Q: What surface of the target does the binder cover? The target is LmbU from Saccharothrix, possibly a single domain of it, and the binder is a 65-residue minibinder.

Target sequence: MLATVSGLAFPRDLTFDAWQQAGLRVARIANSSAWYLGDWLVYGKEKYRDRYRQAIDLVGLDYQTLRNYAWVARKVEYPRRRKDLSFQHHAEVAPLPPADQSRWLDLAERHGWTRSRLRQAVRGGLGSATDDEQRALPRLSVPSARVEVWRKAAAEADVEFGVWVVRALDRAAGTVLDAR

Starting binder: MSLEEYFEDVFGKDEEKEKARYHLIYLWIMGDRKAFLKVAKENFSEEQYEKGKKLYDELNAIVNQ

A: It covers the target's N-terminal loop, from M1 to L14, and a neighboring helical stretch with its adjoining loop, including A22, R25, V26, R28, I29 and Y36. The surface is largely nonpolar, with arginines along one side. All structures and binding outcomes here come from computer prediction, not measurement.

Q: How does the starting binder sit on it?

A: Its second helix lays Y22 and Y26 along the N-terminal loop, W28 against target R25 and I29, and its own I29 and M30 against nonpolar side chains. L3 and Y6 in the first helix also meet target I29, while N60, I62 and V63 in the fourth gather around target R25, R28 and I29. Both chains have an I29, so the owner matters. Every swap is in the binder, and each variant is built on the running best and compared with it.

Q: What does W28Y do, in the second helix?

A: The variant ranks better, and Y28 is carried forward. Tryptophan lies against target R25 and I29, with a backbone hydrogen bond to R25. Tyrosine keeps only the packing on R25, but binder I29 now makes the backbone bond, L59 reaches target I29, and V63 reaches target L24. The smaller ring may let its neighbors settle closer while still offering the arginine a flat face.

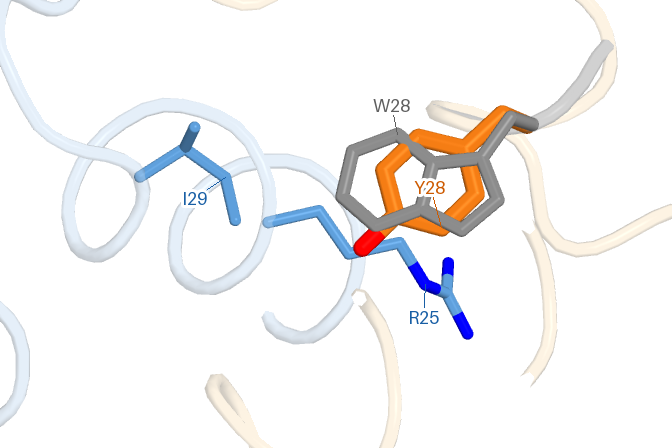
W28Y beside target R25 and I29, with the old side chain gray, the new one orange and target residues blue. Throughout, dashed lines are the polar contacts of just the one model drawn; only those that persist from model to model count as bonds in the text.

Q: And N60S, in the fourth helix?

A: It ranks about the same, so N60 stays. In the running best, the asparagine only grazes target R25, whereas serine hydrogen-bonds to it. Meanwhile, the backbone bond to R25 shifts from binder I29 to Y28, and V63 loses touch with target I29. The gains and losses may simply cancel.

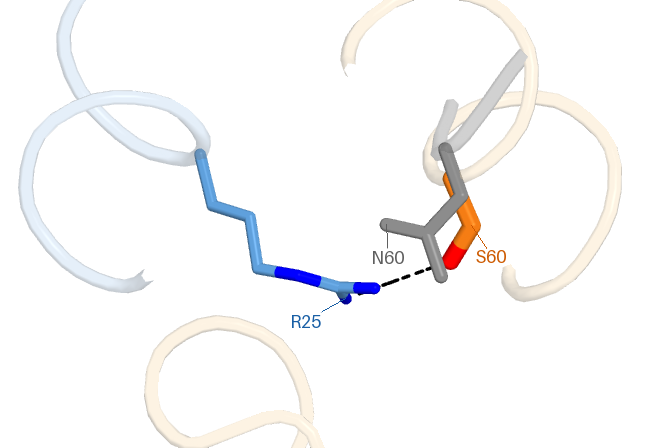
N60S with target R25.

Q: What about I29L, in the second helix?

A: That ranks far worse. Isoleucine nestles among target L8, A22, V26 and Y36, and its backbone bonds to R25. With leucine, no reliable bound arrangement emerges, so there are no new contacts to read. The two are equal in size but branch at different carbons, which suggests that this hollow is sensitive to shape.

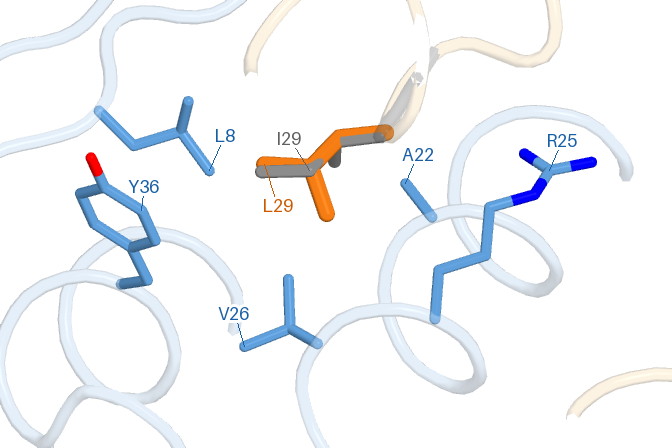
I29L overlaid on the earlier design's pose, with target L8, A22, R25, V26 and Y36.

Q: How does I25Y fare, in the same helix?

A: The running best holds, as this variant ranks worse. Isoleucine and tyrosine both just brush target Y36. Elsewhere, binder L3 gains a backbone-to-backbone hydrogen bond with target I29 and contact with A30, and binder Y26 reaches target A3. Those additions do not explain the decline.

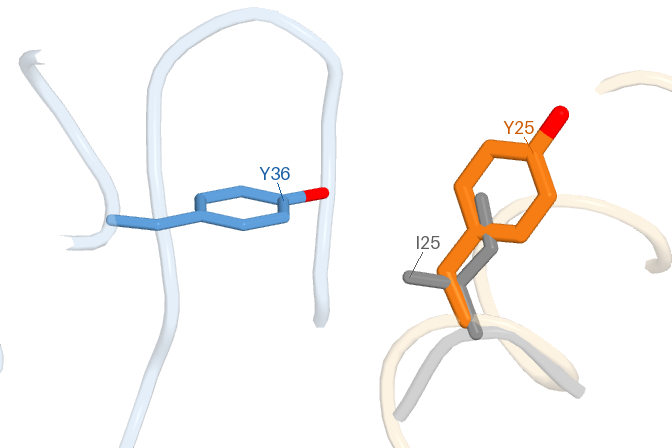
I25Y next to target Y36.

Q: Suppose F36Y, in the third helix, comes together with N60S?

A: The ranking is essentially unchanged, and the pair is not adopted. Neither ring at binder position 36 has lasting contact with the target. Serine again turns a faint touch on target R25 into a hydrogen bond, and the backbone bond again moves from binder I29 to Y28. Both L59 and V63 lose target I29. The picture closely resembles N60S alone.

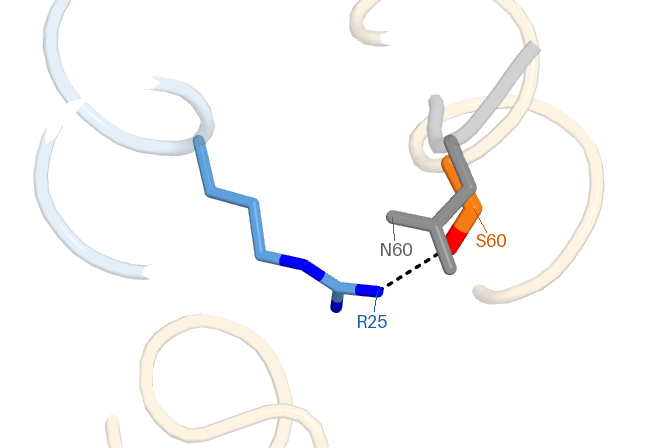
N60S, from the paired variant, beside target R25.

Q: What happens with Y28D?

A: It ranks far worse. Tyrosine rests against target R25, while the aspartate variant cannot be placed on the target with confidence. An acid beside an arginine may look attractive, but aspartate is short, costly to strip of water and lacks the ring's broad face. That lost surface probably matters more than any charge pairing.

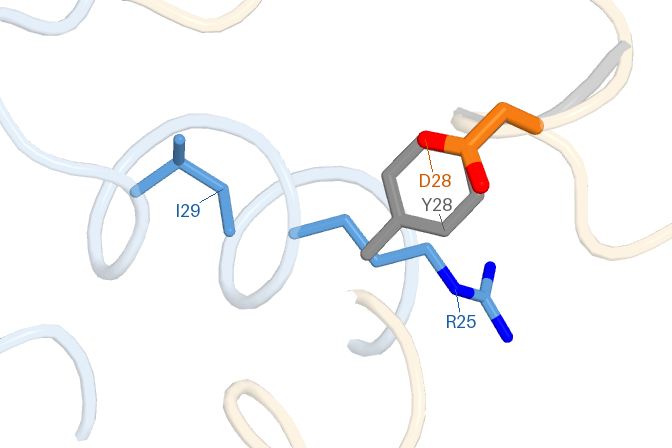
Y28D superimposed on the earlier design's pose, with target R25 and I29.

Q: Over in the first helix, what does L3N give?

A: A variant that ranks worse. Leucine packs against target I29, and so does asparagine. The partner is the same, but a polar amide is presumably a poorer match for an isoleucine than leucine's hydrocarbon side chain is.

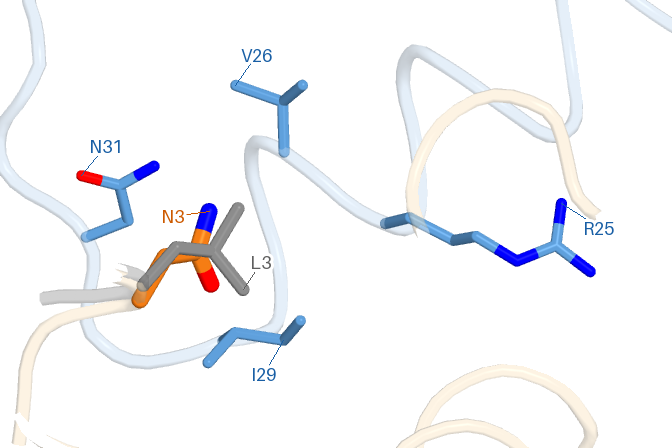
L3N near target R25, V26, I29 and N31.

Q: And its neighbor, with E4V?

A: This one ranks worse. Glutamate makes only glancing contact with target V5, and valine has no persistent contact. So small a difference explains little. Valine is less comfortable in a helix, which could be a cost within the binder itself.

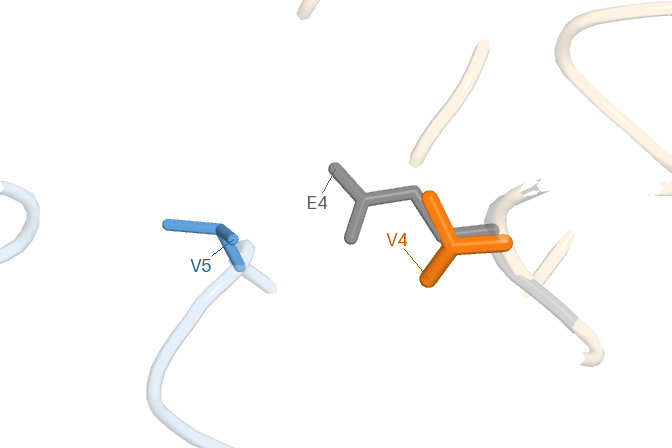
E4V and target V5.

Q: What comes of L3I together with G31N, in the loop after the second helix?

A: Together they rank worse. Isoleucine keeps leucine's contact with target I29. Glycine hardly reaches target R25, whereas asparagine packs against it and hydrogen-bonds to it, and the backbone bond to R25 passes from binder I29 to Y28. Altered branching at position 3 or lost flexibility in the loop could be responsible, but neither swap is isolated.

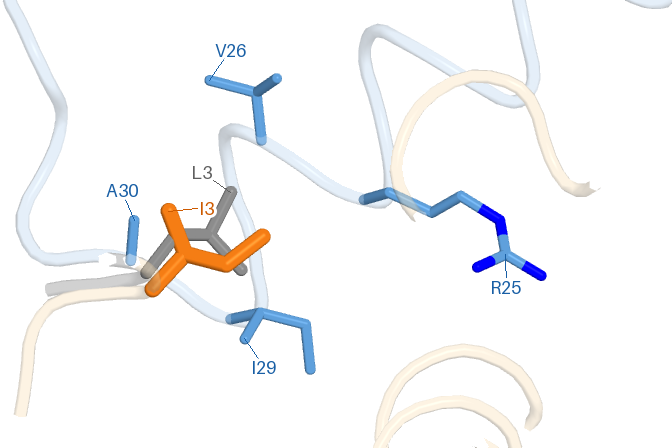
L3I with target R25, V26, I29 and A30.

Q: How about I29N?

A: It ranks far worse. Where isoleucine fills the space among target L8, A22, V26 and Y36, asparagine yields no dependable model of the complex. A likely reason is that its amide would give up water to enter a mostly nonpolar hollow, with little in return.

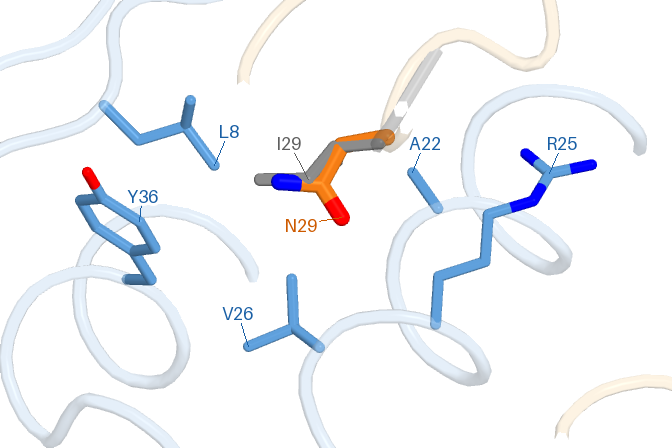
I29N placed on the earlier design's pose, among target L8, A22, R25, V26 and Y36.

Q: What if F36Y is paired with E58K, in the fourth helix?

A: The pair ranks better, and both swaps join the running best. Neither position holds a steady contact with the target before or after, so the interface offers no explanation. The added hydroxyl and reversed charge might act through the binder's own fold or surface charge. F36Y made no evident difference alongside N60S, but E58K is never seen alone, so the credit stays with the pair.

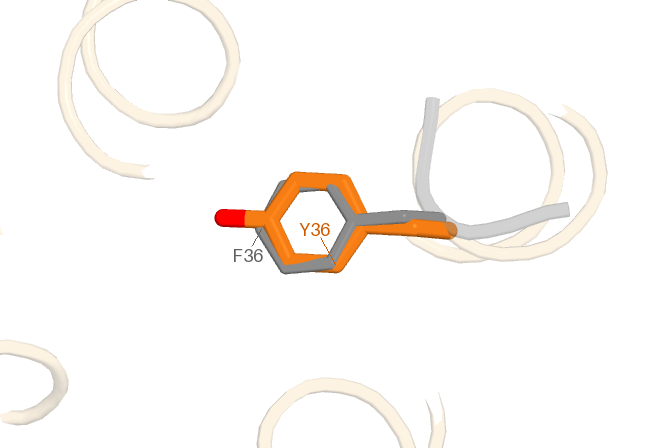
F36Y, with no target residue close enough to be drawn.

Q: What does E4K do?

A: It ranks better, so K4 is carried forward. Glutamate's faint touch on target V5 disappears, and lysine finds no regular partner. Elsewhere, binder Y28 gains contact with target I29 while I62 loses it. Since valine here ranks worse, removing the acid is not enough. Lysine's positive charge or its ease in a helix may help indirectly.

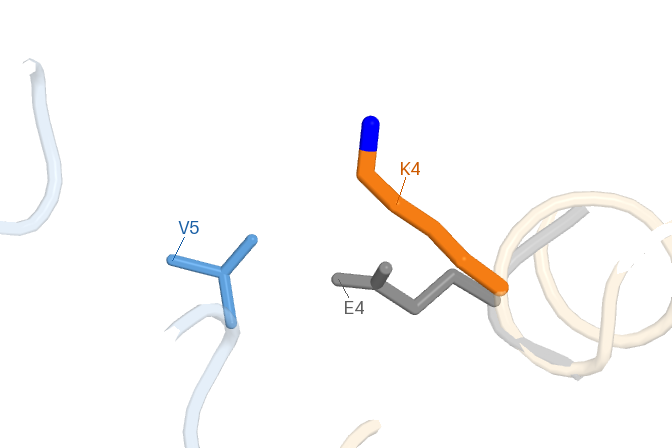
E4K shown with target V5.

Q: Back in the second helix, how does Y22W turn out?

A: The variant ranks worse. Tyrosine lies along target A3, T4 and V5, and tryptophan extends that to M1. Binder Y26 also gains target A3 and L8, plus a hydrogen bond to the backbone of A9. However, binder Y28 loses target I29, and binder I29 loses target V26. The bigger ring may draw the helix toward the N-terminal loop at the expense of more valuable packing.

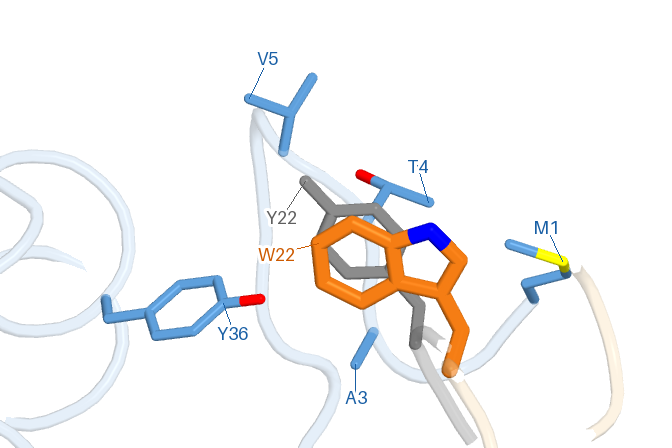
Y22W beside target M1, A3, T4, V5 and Y36.

Q: And Y26V, a turn further along?

A: That ranks far worse. Tyrosine packs against target L2, and with valine the binder has no well-defined position on the target. Valine probably cannot span the gap to the N-terminal loop, and it is less suited to a helix. A modest-looking contact can evidently belong to an important residue.

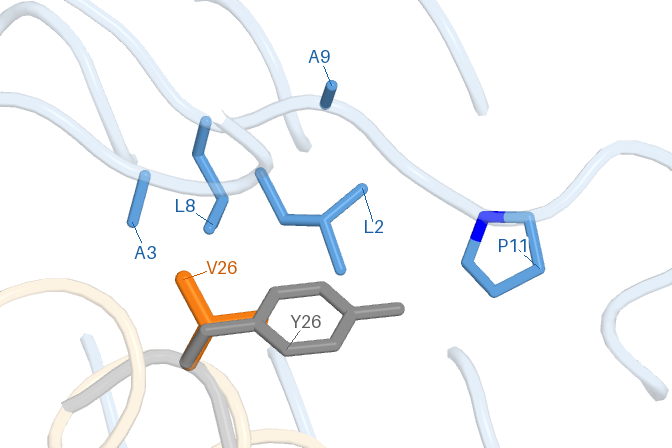
Y26V overlaid on the earlier design's pose, with target L2, A3, L8, A9 and P11.

Q: Where does L3V land?

A: It ranks worse than the running best. Valine still touches target I29, as leucine does, and it is also nonpolar. Taken with asparagine and, less cleanly, isoleucine, this suggests that leucine's reach and shape matter along with its greasiness.

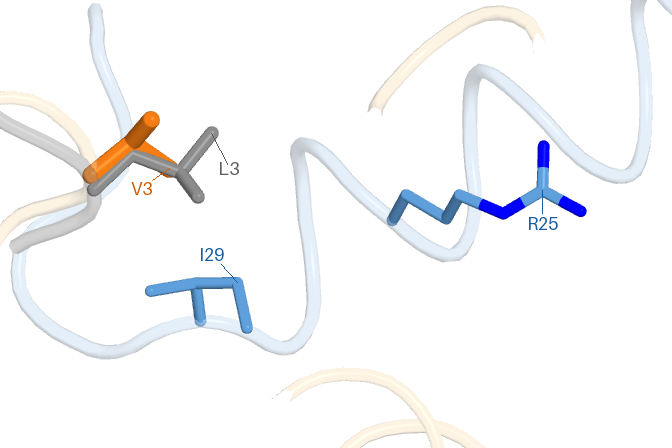
L3V next to target R25 and I29.

Q: What about Y28Q?

A: Glutamine ranks far worse. Tyrosine now lies against both target R25 and I29, and the variant gives no trustworthy bound structure. Glutamine is neutral and longer than aspartate, so the trouble with both is more plausibly the missing aromatic ring than charge or length alone.

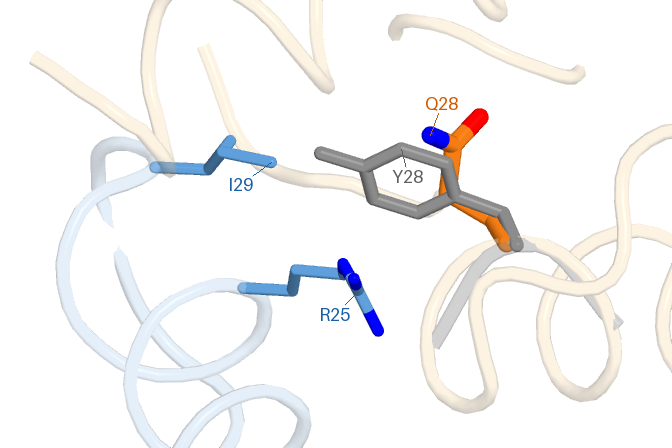
Y28Q superimposed on the earlier design's pose, with target R25 and I29.

Q: How does I29L do on the present running best?

A: It ranks worse, though less severely than before. This time the complex can be modelled. Leucine keeps target L8, V26 and Y36 and the backbone bond to R25, but trades packing on A22 for packing on R25. Binder V63 also loses its packing on target R28. Leucine seems to sit differently in the hollow, and the swaps adopted in between may cushion the mismatch.

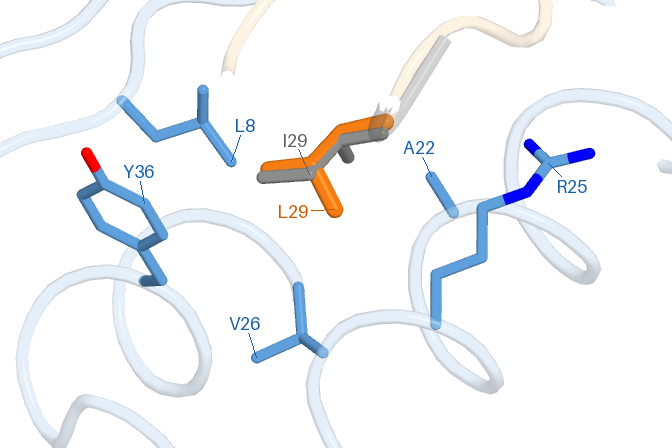
I29L among target L8, A22, R25, V26 and Y36.

Q: And Y26E combined with Y28R?

A: The combination ranks far worse. The tyrosines cover target L2 on one side and R25 and I29 on the other, and with both replaced no convincing complex is predicted. Glutamate would put a charge near nonpolar residues, and arginine would face another arginine. Either could hurt, and their effects cannot be separated here.

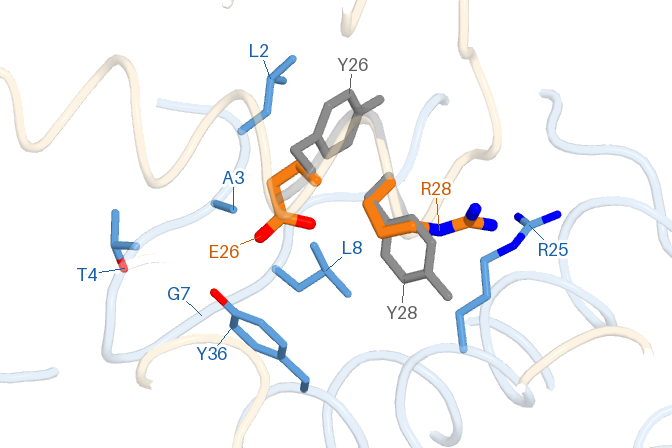
Y26E and Y28R overlaid on the earlier design's pose, with target L2, A3, T4, G7, L8, R25 and Y36.

Q: Which design is best overall?

A: The one carrying E4K, W28Y, F36Y and E58K. It ranks far better than the start, and its interface is predicted with confidence, although real binding is unknown.

Final binder: MSLKEYFEDVFGKDEEKEKARYHLIYLYIMGDRKAYLKVAKENFSEEQYEKGKKLYDKLNAIVNQ

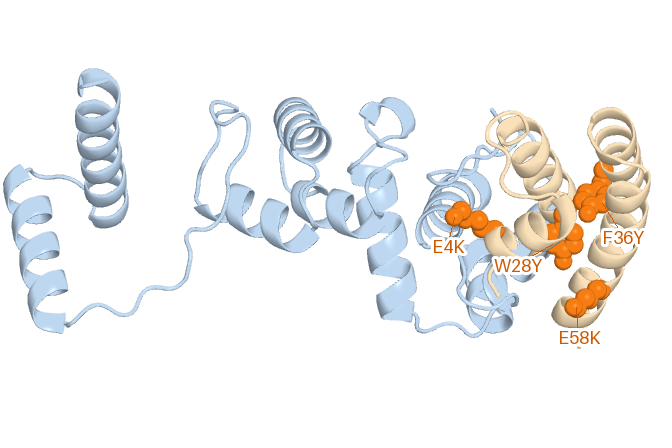
The whole final complex, with the target pale blue, the binder pale orange and side chains that differ from the start as orange spheres.

Q: So what does this target want from a binder?

A: The predictions favor a second helix rich in aromatic and nonpolar side chains. Binder position 29 does best as isoleucine, set among target L8, A22, V26 and Y36. Position 28 wants an aromatic ring against target R25 and I29, with tyrosine ahead of tryptophan. Tyrosines at 22 and 26 suit the N-terminal loop, and leucine at 3 suits target I29. Binder M30 covers target F10, P11 and L14, while Y6, L59 and V63 close around target I29, with V63 also reaching L24, R25 and R28, though no alternatives at those positions are compared.

Away from the interface, the predictions favor lysine at 4, and Y36 with K58 as a pair. They argue against polar side chains at 3, 28 and 29, valine at 3, 4 or 26, leucine at 29, and larger side chains at 22 and 25. Extra hydrogen bonds to target R25 bring no predicted gain in these variants, so the priority is to preserve the close fit of the rings and nonpolar side chains.